# Profilin from Vespula and a Nanobody: Replacements at the Binding Surface

Target, profilin from Vespula: MAMLVGQQPLSAVFKIVTLWVSKEELAKLVQGFAEQDILTSSGVTLAGNRYIYLSGTDRVIRAKLGKVGVHCMKTTQAVVVSLYEDPIQPQQAASVVEKLGDYLVSCGY

Starting nanobody, numbered sequentially from its first residue: EVQLVESGGGLVQAGGSLRLSCVASGIRIEGRALAWYRQPPGNERDWVATIGRKQTDDADSVKGRFTVSRDNAKNTLYLQMNSLEPEDTATYYCWDDDNQIWGQGTLVTVSS

Computed backbone of the complex, before any changes:
Amino acid sequence: MAMLVGQQPLSAVFKIVTLWVSKEELAKLVQGFAEQDILTSSGVTLAGNRYIYLSGTDRVIRAKLGKVGVHCMKTTQAVVVSLYEDPIQPQQAASVVEKLGDYLVSCGY
Amino acid sequence: EVQLVESGGGLVQAGGSLRLSCVASGIRIEGRALAWYRQPPGNERDWVATIGRKQTDDADSVKGRFTVSRDNAKNTLYLQMNSLEPEDTATYYCWDDDNQIWGQGTLVTVSS
């Protein structure tokens, strides 16, 4: 399972950034798409930051720590993780990330 | 239909306390991530506090003064606000991320 991490600035331009996400953090995130209780109980931990689980489906996980929101989308071969910050609204972040995720799926990812 | 209705706002003197309520209908709040936001006059809506299943988090500007909690039996989210300052003057909203629903808001005015 590959991981793509990006950041959405106020201009809504998605930028790829590097986060040092551990194998354990990634494994729990991937498992959480199918078994959300893991994440609702322990939160979503990325690069040592523990985000409060907000909501999710089998393809989408949303979490927040302070003003920083995380929108995660699972594709066929990847997890796209987008960091965003207030005042960017959750729907704006969702739109950008899910369009990227859909594009990756169309490319076989 | 999911609805969130805030109440408990009003005029309070600096240093005072106030407890806001957000009564939910159409959903059960137990285990659900809910949040408080506030919009100061002439400003954008700003995050105040979030309550998750086993976690809470609150903005630095209110840390130690505000406490978010819930009462599952009453299906109600609370925001206990202590040591209020004029800068806390705002319309306070509750937010349900799962349904993407805002409440109508309740005005808090803190006088010096």

Every structure and binding effect described here was computed rather than measured, and any of them may be mistaken.

## 1. Glycine 52 to phenylalanine

The first replacement, in CDR2 of the binder, was glycine 52 to phenylalanine. The mutant was far inferior to the starting design by the score, so the start remained the incumbent. Gly52 had only grazed Ile52, on a strand of the target. With phenylalanine there, the prediction no longer settled on a dependable bound arrangement. Glycine has no side chain, so the likely problem was the bulk of a large aromatic ring.

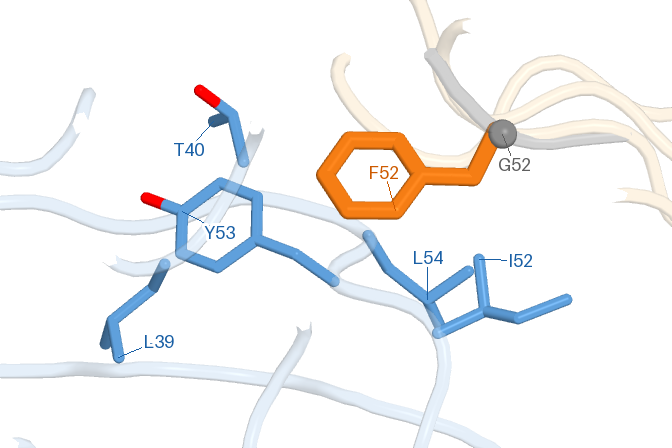
Glycine 52 to phenylalanine, laid onto the earlier design's pose: old side chain gray, new one orange, and the target's Leu39, Thr40, Ile52, Tyr53 and Leu54 blue. Only one of the repeated predictions is pictured each time, with dashes for its possible hydrogen bonds; some don't hold up in repeat predictions, and the text doesn't count them.

## 2. Threonine 50 to tyrosine

Next came threonine 50 to tyrosine, also in CDR2. By the score this mutant was inferior, and it was set aside. In the incumbent, Thr50 rested against the target's Ile52. The tyrosine mutant gave no trustworthy pose, so its new contacts cannot be read. Tyrosine is much larger than threonine, and lack of room is a plausible reason.

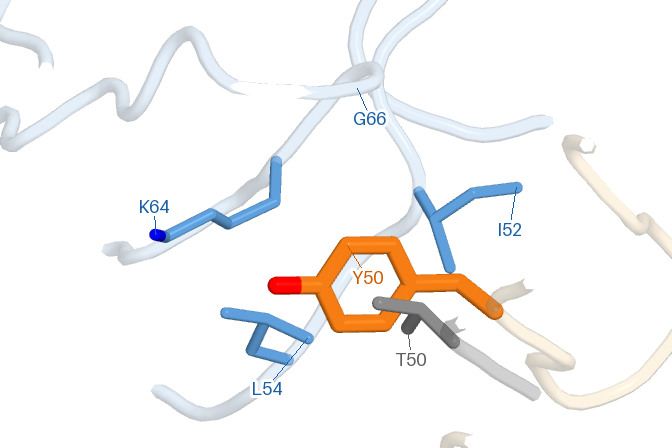
Threonine 50 to tyrosine, with the target's Ile52, Leu54, Lys64 and Gly66.

## 3. Alanine 33 to valine

In CDR1, alanine 33 was replaced by valine. The result was far inferior by the score, and the starting design stayed in place. Ala33 had lain against Leu54, a strand residue of the target. Valine is also non-polar, yet the model lost confidence in how the two proteins fit together. Since valine's main difference is its extra size, the space beside Leu54 may be tight.

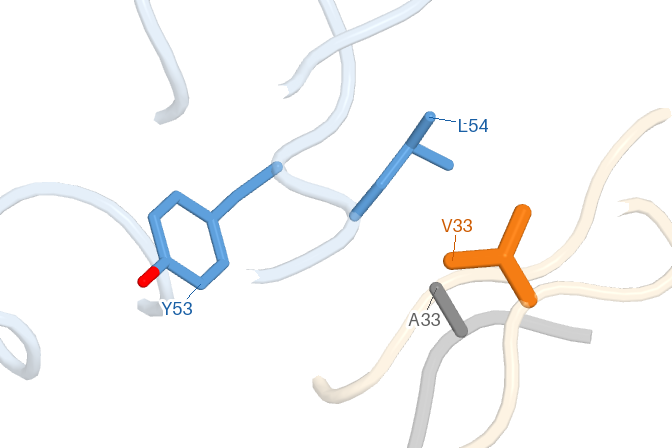
Alanine 33 to valine, with the target's Tyr53 and Leu54.

## 4. Aspartate 57 to phenylalanine

The fourth replacement was aspartate 57 to phenylalanine, in CDR2. It proved far inferior by the score and was not kept. The side chain of Asp57 had formed a hydrogen bond to the backbone of Gly66, in a loop of the target. Phenylalanine cannot make that bond with its side chain, and no reliable pose emerged. Loss of the polar group, gain of bulk, or both could be responsible.

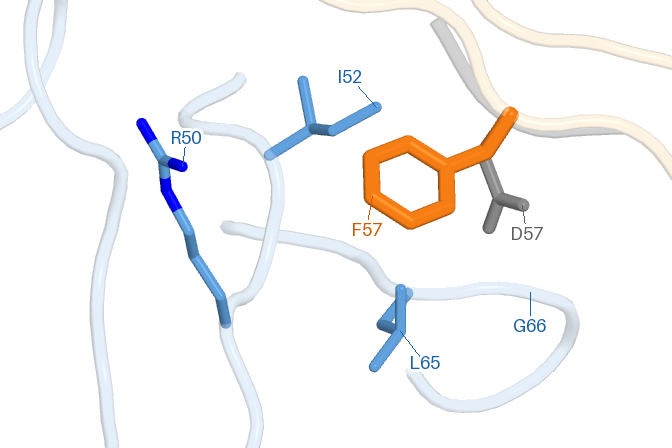
Aspartate 57 to phenylalanine, laid onto the earlier design's pose, with the target's Arg50, Ile52, Leu65 and Gly66.

## 5. Threonine 56 to alanine

Threonine 56, another CDR2 residue, was replaced by alanine. The mutant was level with the incumbent by the score, and the starting design was retained. Both side chains only skimmed the target's Ile52, which suggests that threonine's extra atoms mattered little here.

Other binder contacts shifted. Asp97 gained a salt bridge with Lys64 but lost its hydrogen bond to Ser55, while Asp98 gained a hydrogen bond to Ser55 and a salt bridge with Arg62. Glu44 came away from Pro87. The local contacts do not explain these changes, which brought no predicted net benefit.

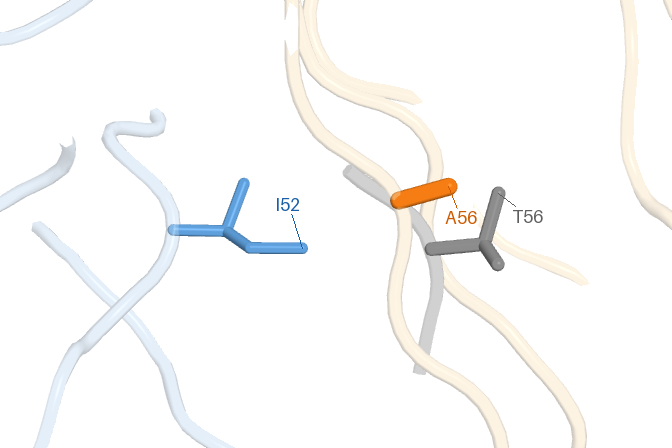
Threonine 56 to alanine, with the target's Ile52.

## 6. Glycine 52 to leucine

Position 52 was tried again, this time with glycine to leucine. The mutant was far inferior by the score, leaving the incumbent unchanged. The glycine's slight contact with the target's Ile52 gave way to a model without a convincing pose. Leucine is greasy but not aromatic, so the trouble at this position was not peculiar to phenylalanine's ring. Added bulk remained the simplest inference.

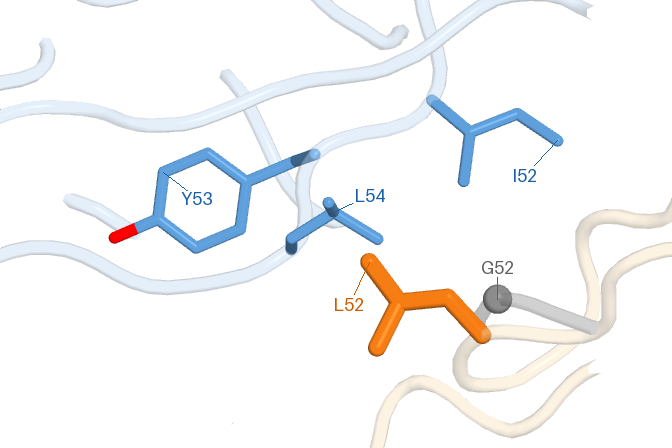
Glycine 52 to leucine, with the target's Ile52, Tyr53 and Leu54.

## 7. Aspartate 57 to tryptophan

Aspartate 57 was next replaced by tryptophan. By the score, this mutant too was far inferior, and the starting design went forward. Again the incumbent's hydrogen bond from the Asp57 side chain to the Gly66 backbone was at stake, and again the prediction offered no firm bound arrangement. Tryptophan has a polar group on its ring, but it is far larger than aspartate and carries no charge. Either difference might have hurt.

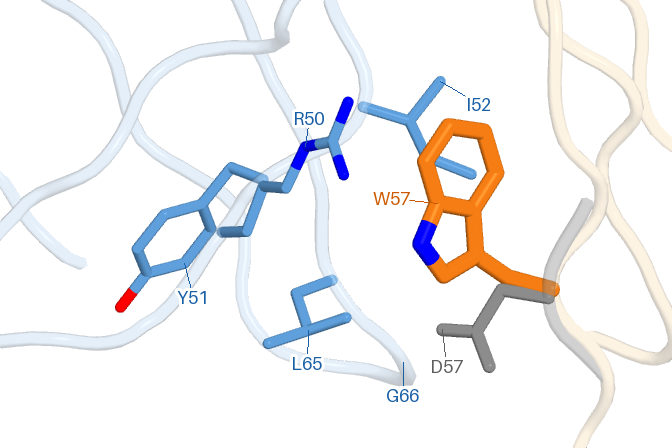
Aspartate 57 to tryptophan, laid onto the earlier design's pose, with the target's Arg50, Tyr51, Ile52, Leu65 and Gly66.

## 8. Glycine 52 to glutamine

A polar side chain was then placed at position 52: glycine to glutamine. It was far inferior by the score and was discarded. Glycine's faint touch on the target's Ile52 was not replaced by any contact that could be trusted. Glutamine is polar where phenylalanine and leucine are not, so polarity alone did not rescue the position. All three share a sizeable side chain.

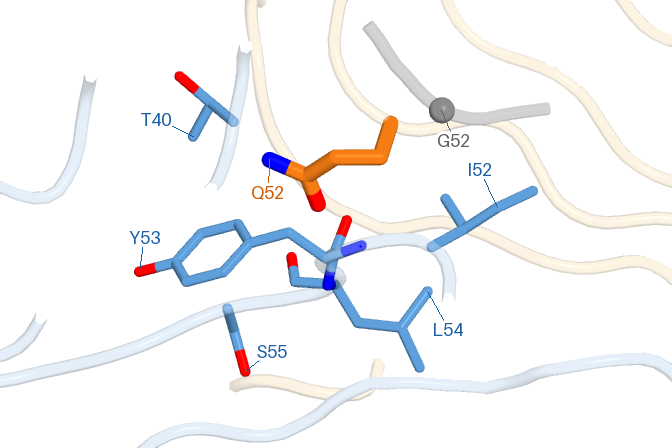
Glycine 52 to glutamine, with the target's Thr40, Ile52, Tyr53, Leu54 and Ser55.

## 9. Glutamine 55 to methionine

In CDR2, glutamine 55 was replaced by methionine. The mutant was superior by the score and became the new incumbent. Gln55 had touched only Ile52 of the target. Met55 kept that contact and also reached Ser41 and Ser42 at a helix, Gly43 in a loop, and Arg50 on a strand. A long, flexible, non-polar side chain plausibly suited this broader surface.

The binder's Lys54 gained contact with Ser41, including a hydrogen bond, and Asp98 gained a salt bridge with Arg62. Against this, Tyr37 lost its hydrogen bond to Lys64, Glu44 its contact with Pro87, and Asp97 its hydrogen bond to Ser55.

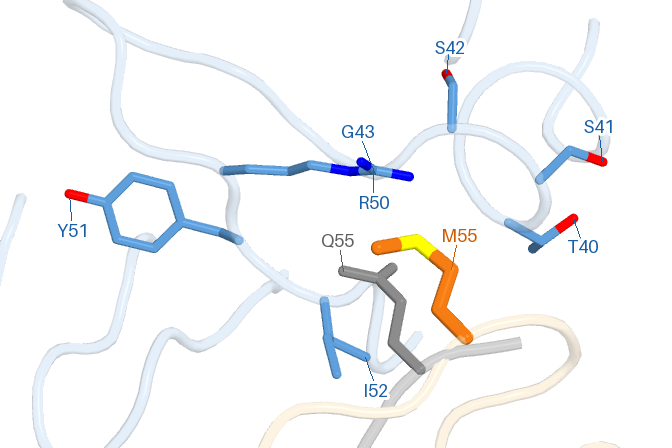
Glutamine 55 to methionine, with the target's Thr40, Ser41, Ser42, Gly43, Arg50, Tyr51 and Ile52.

## 10. Alanine 33 to serine

With Met55 in place, alanine 33 was replaced by serine. This mutant was inferior by the score, and the Met55 design remained the incumbent. Ser33 still rested against the target's Leu54, and its side chain added a hydrogen bond to the backbone of Tyr53. An extra bond therefore did not bring a better predicted result. One possible reason is that serine's polar group was less at ease than alanine beside the greasy leucine.

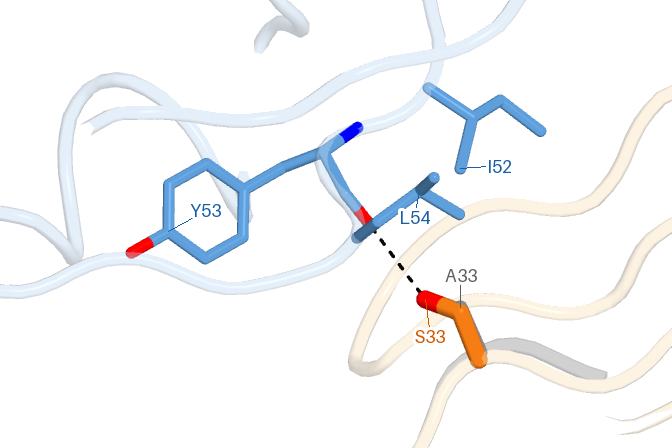
Alanine 33 to serine, with the target's Ile52, Tyr53 and Leu54.

## 11. Glycine 52 to aspartate

Glycine 52 was replaced by aspartate, now on the Met55 background. The mutant was far inferior by the score and was not carried forward. The incumbent's glycine still only brushed the target's Ile52, and with aspartate the predicted complex lost its definition. Aspartate is smaller than the side chains tried here before, but it is still bulkier than glycine, and it adds a charge near a greasy residue.

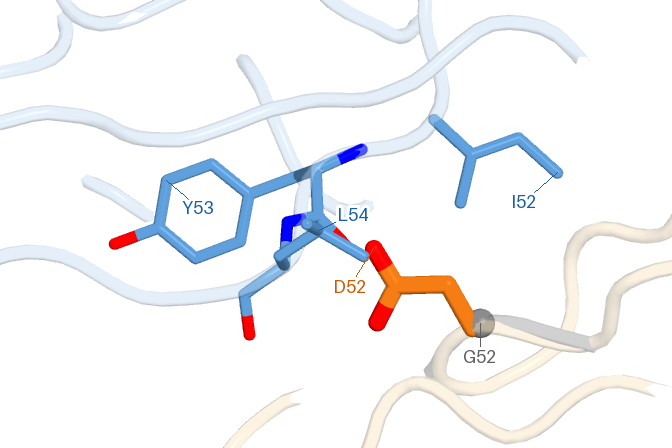
Glycine 52 to aspartate, laid onto the earlier design's pose, with the target's Ile52, Tyr53 and Leu54.

## 12. Alanine 33 to valine, with methionine 55

The earlier replacement of alanine 33 by valine was repeated beside Met55. It was inferior by the score, though not by the large margin seen on the original background, and the incumbent held. This time a pose could be read. Val33 kept the contact with the target's Leu54, but Met55 lost its contacts with Ser41 and Ser42, and Lys54 lost its hydrogen bond to Ser41. Valine's added size may have disturbed the neighbouring fit.

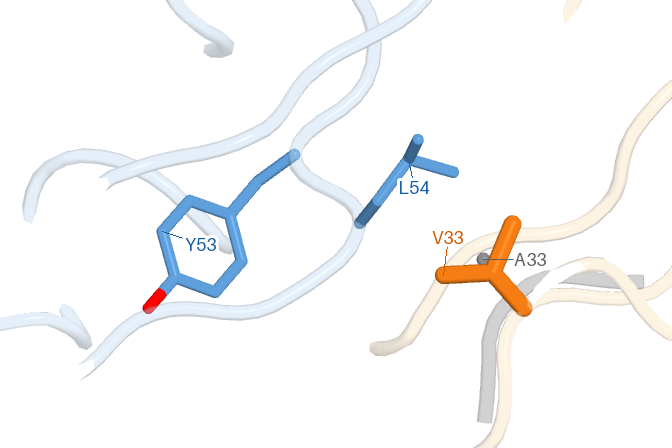
Alanine 33 to valine on the methionine 55 background, with the target's Tyr53 and Leu54.

## 13. Aspartate 97 to arginine

Attention moved to CDR3, where aspartate 97 was replaced by arginine. The mutant was far inferior by the score, so the Met55 design stayed. Asp97 had touched the target's Leu54 and formed salt bridges with Arg62 and Lys64. Arginine reversed the charge, setting positive against positive, and no dependable pose survived. Repulsion is the natural inference.

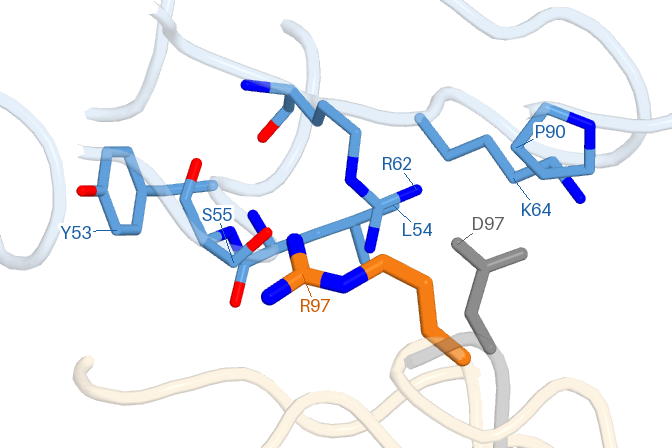
Aspartate 97 to arginine, laid onto the earlier design's pose, with the target's Tyr53, Leu54, Ser55, Arg62, Lys64 and Pro90.

## 14. Aspartate 97 to asparagine

The same aspartate was then replaced by asparagine. By the score the mutant was far inferior, and the incumbent was kept. Asparagine is nearly the same size as aspartate but is neutral, so it could not maintain the salt bridges with the target's Arg62 and Lys64. The model again failed to fix a bound arrangement. With size almost unchanged, the missing negative charge is the likeliest cause.

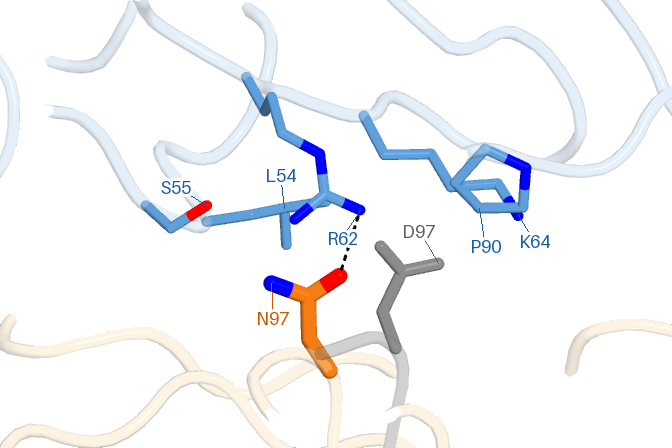
Aspartate 97 to asparagine, with the target's Leu54, Ser55, Arg62, Lys64 and Pro90.

## 15. Threonine 56 to leucine

Threonine 56 was replaced by leucine. This mutant was far inferior by the score and was dropped. In the incumbent, Thr56 made only marginal contact with the target's Ile52. A greasy partner for isoleucine might sound attractive, yet the prediction gave no secure pose. Alanine, which is smaller than threonine, had been tolerated on the original background, so leucine's bulk is a reasonable suspect.

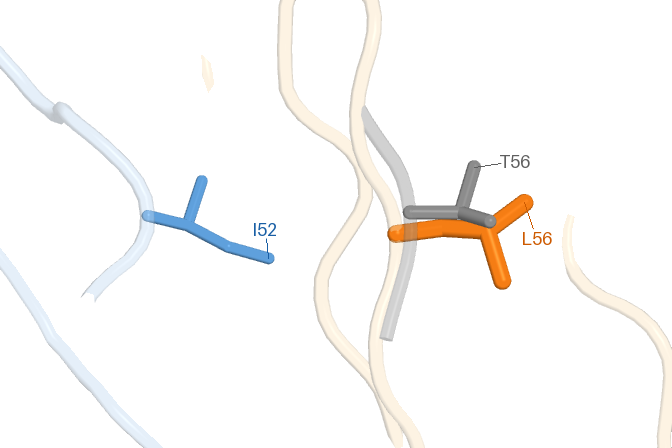
Threonine 56 to leucine, with the target's Ile52.

## 16. Threonine 50 to aspartate

Threonine 50 was replaced by aspartate. The outcome was far inferior by the score, and the incumbent was unchanged. Thr50 had lain against the target's Ile52, and the aspartate mutant yielded no believable pose. Because aspartate is close to threonine in size, the charge it brought to a non-polar neighbour is the more probable fault.

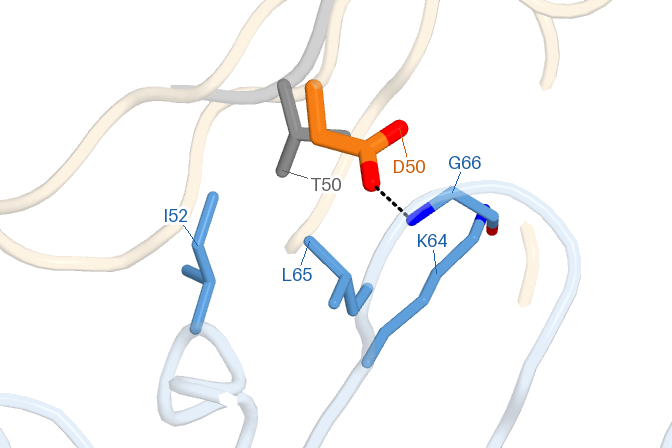
Threonine 50 to aspartate, with the target's Ile52, Lys64, Leu65 and Gly66.

## 17. Threonine 50 to tryptophan

At the same position, threonine was replaced by tryptophan. The mutant was far inferior by the score, and the Met55 design again went forward. The compact contact between Thr50 and the target's Ile52 was exchanged for a model with no settled interface. Tryptophan, like the tyrosine tried earlier, is much larger than threonine, which again points to limited room.

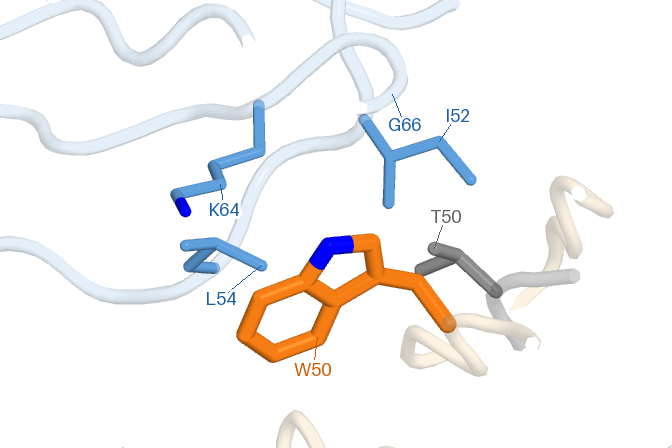
Threonine 50 to tryptophan, with the target's Ile52, Leu54, Lys64 and Gly66.

## 18. Glutamine 100 to glutamate

In CDR3, glutamine 100 was replaced by glutamate. The mutant was superior by the score and became the incumbent. Gln100 had rested against Pro90, in a helix of the target. Glu100 kept that contact, added one with Gln91, and formed a side-chain hydrogen bond to the Gln91 backbone. The binder's Asp97 also came to touch Pro90, while Lys54 lost its hydrogen bond to Ser41. The two side chains are almost equal in size, so the new negative charge probably mattered, perhaps by favouring that hydrogen bond.

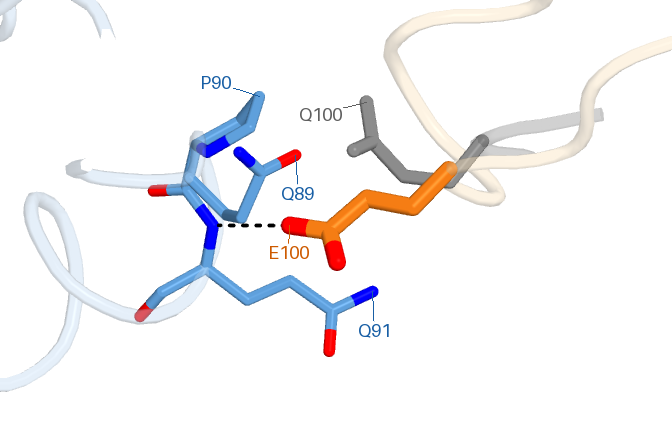
Glutamine 100 to glutamate, with the target's Gln89, Pro90 and Gln91.

## The final design

The best design carried two replacements, glutamine 55 to methionine and glutamine 100 to glutamate. It was far superior to the starting nanobody by the score, although its predicted interface earned only moderate confidence.

Final nanobody: EVQLVESGGGLVQAGGSLRLSCVASGIRIEGRALAWYRQPPGNERDWVATIGRKMTDDADSVKGRFTVSRDNAKNTLYLQMNSLEPEDTATYYCWDDDNEIWGQGTLVTVSS

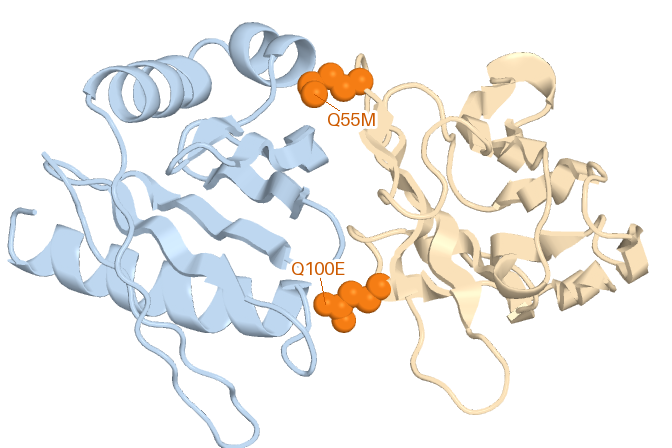
The whole final complex, with the target pale blue, the binder pale orange, and the side chains that differ from the start shown as orange spheres.

## What this target wants from a binder

The predictions favor a negative charge at binder position 97, facing the target's Arg62 and Lys64; both neutral and positive substitutes fared far worse. They favor glutamate at 100, beside Pro90 and Gln91, and a long, flexible, non-polar side chain at 55, where methionine spans Ser41 to Gly43, Arg50 and Ile52.

Elsewhere they favor restraint. Position 52 is best left as glycine, since aromatic, greasy, polar and charged side chains all failed there. Position 33 favors alanine against Leu54, and position 50 favors small, neutral threonine against Ile52. Position 56 accepted alanine but not leucine, though on different backgrounds. At 57, aspartate is preferred to large aromatic rings.

In the final model, Asp46 also forms a salt bridge with the target's Lys67, Asp98 forms one with Arg62, and Trp47 lies against Gly66. None of these three was varied, so their importance is only inferred. The things to avoid are bulk in the tight central part of CDR2, charge against Ile52, and any loss of negative charge opposite Arg62 and Lys64.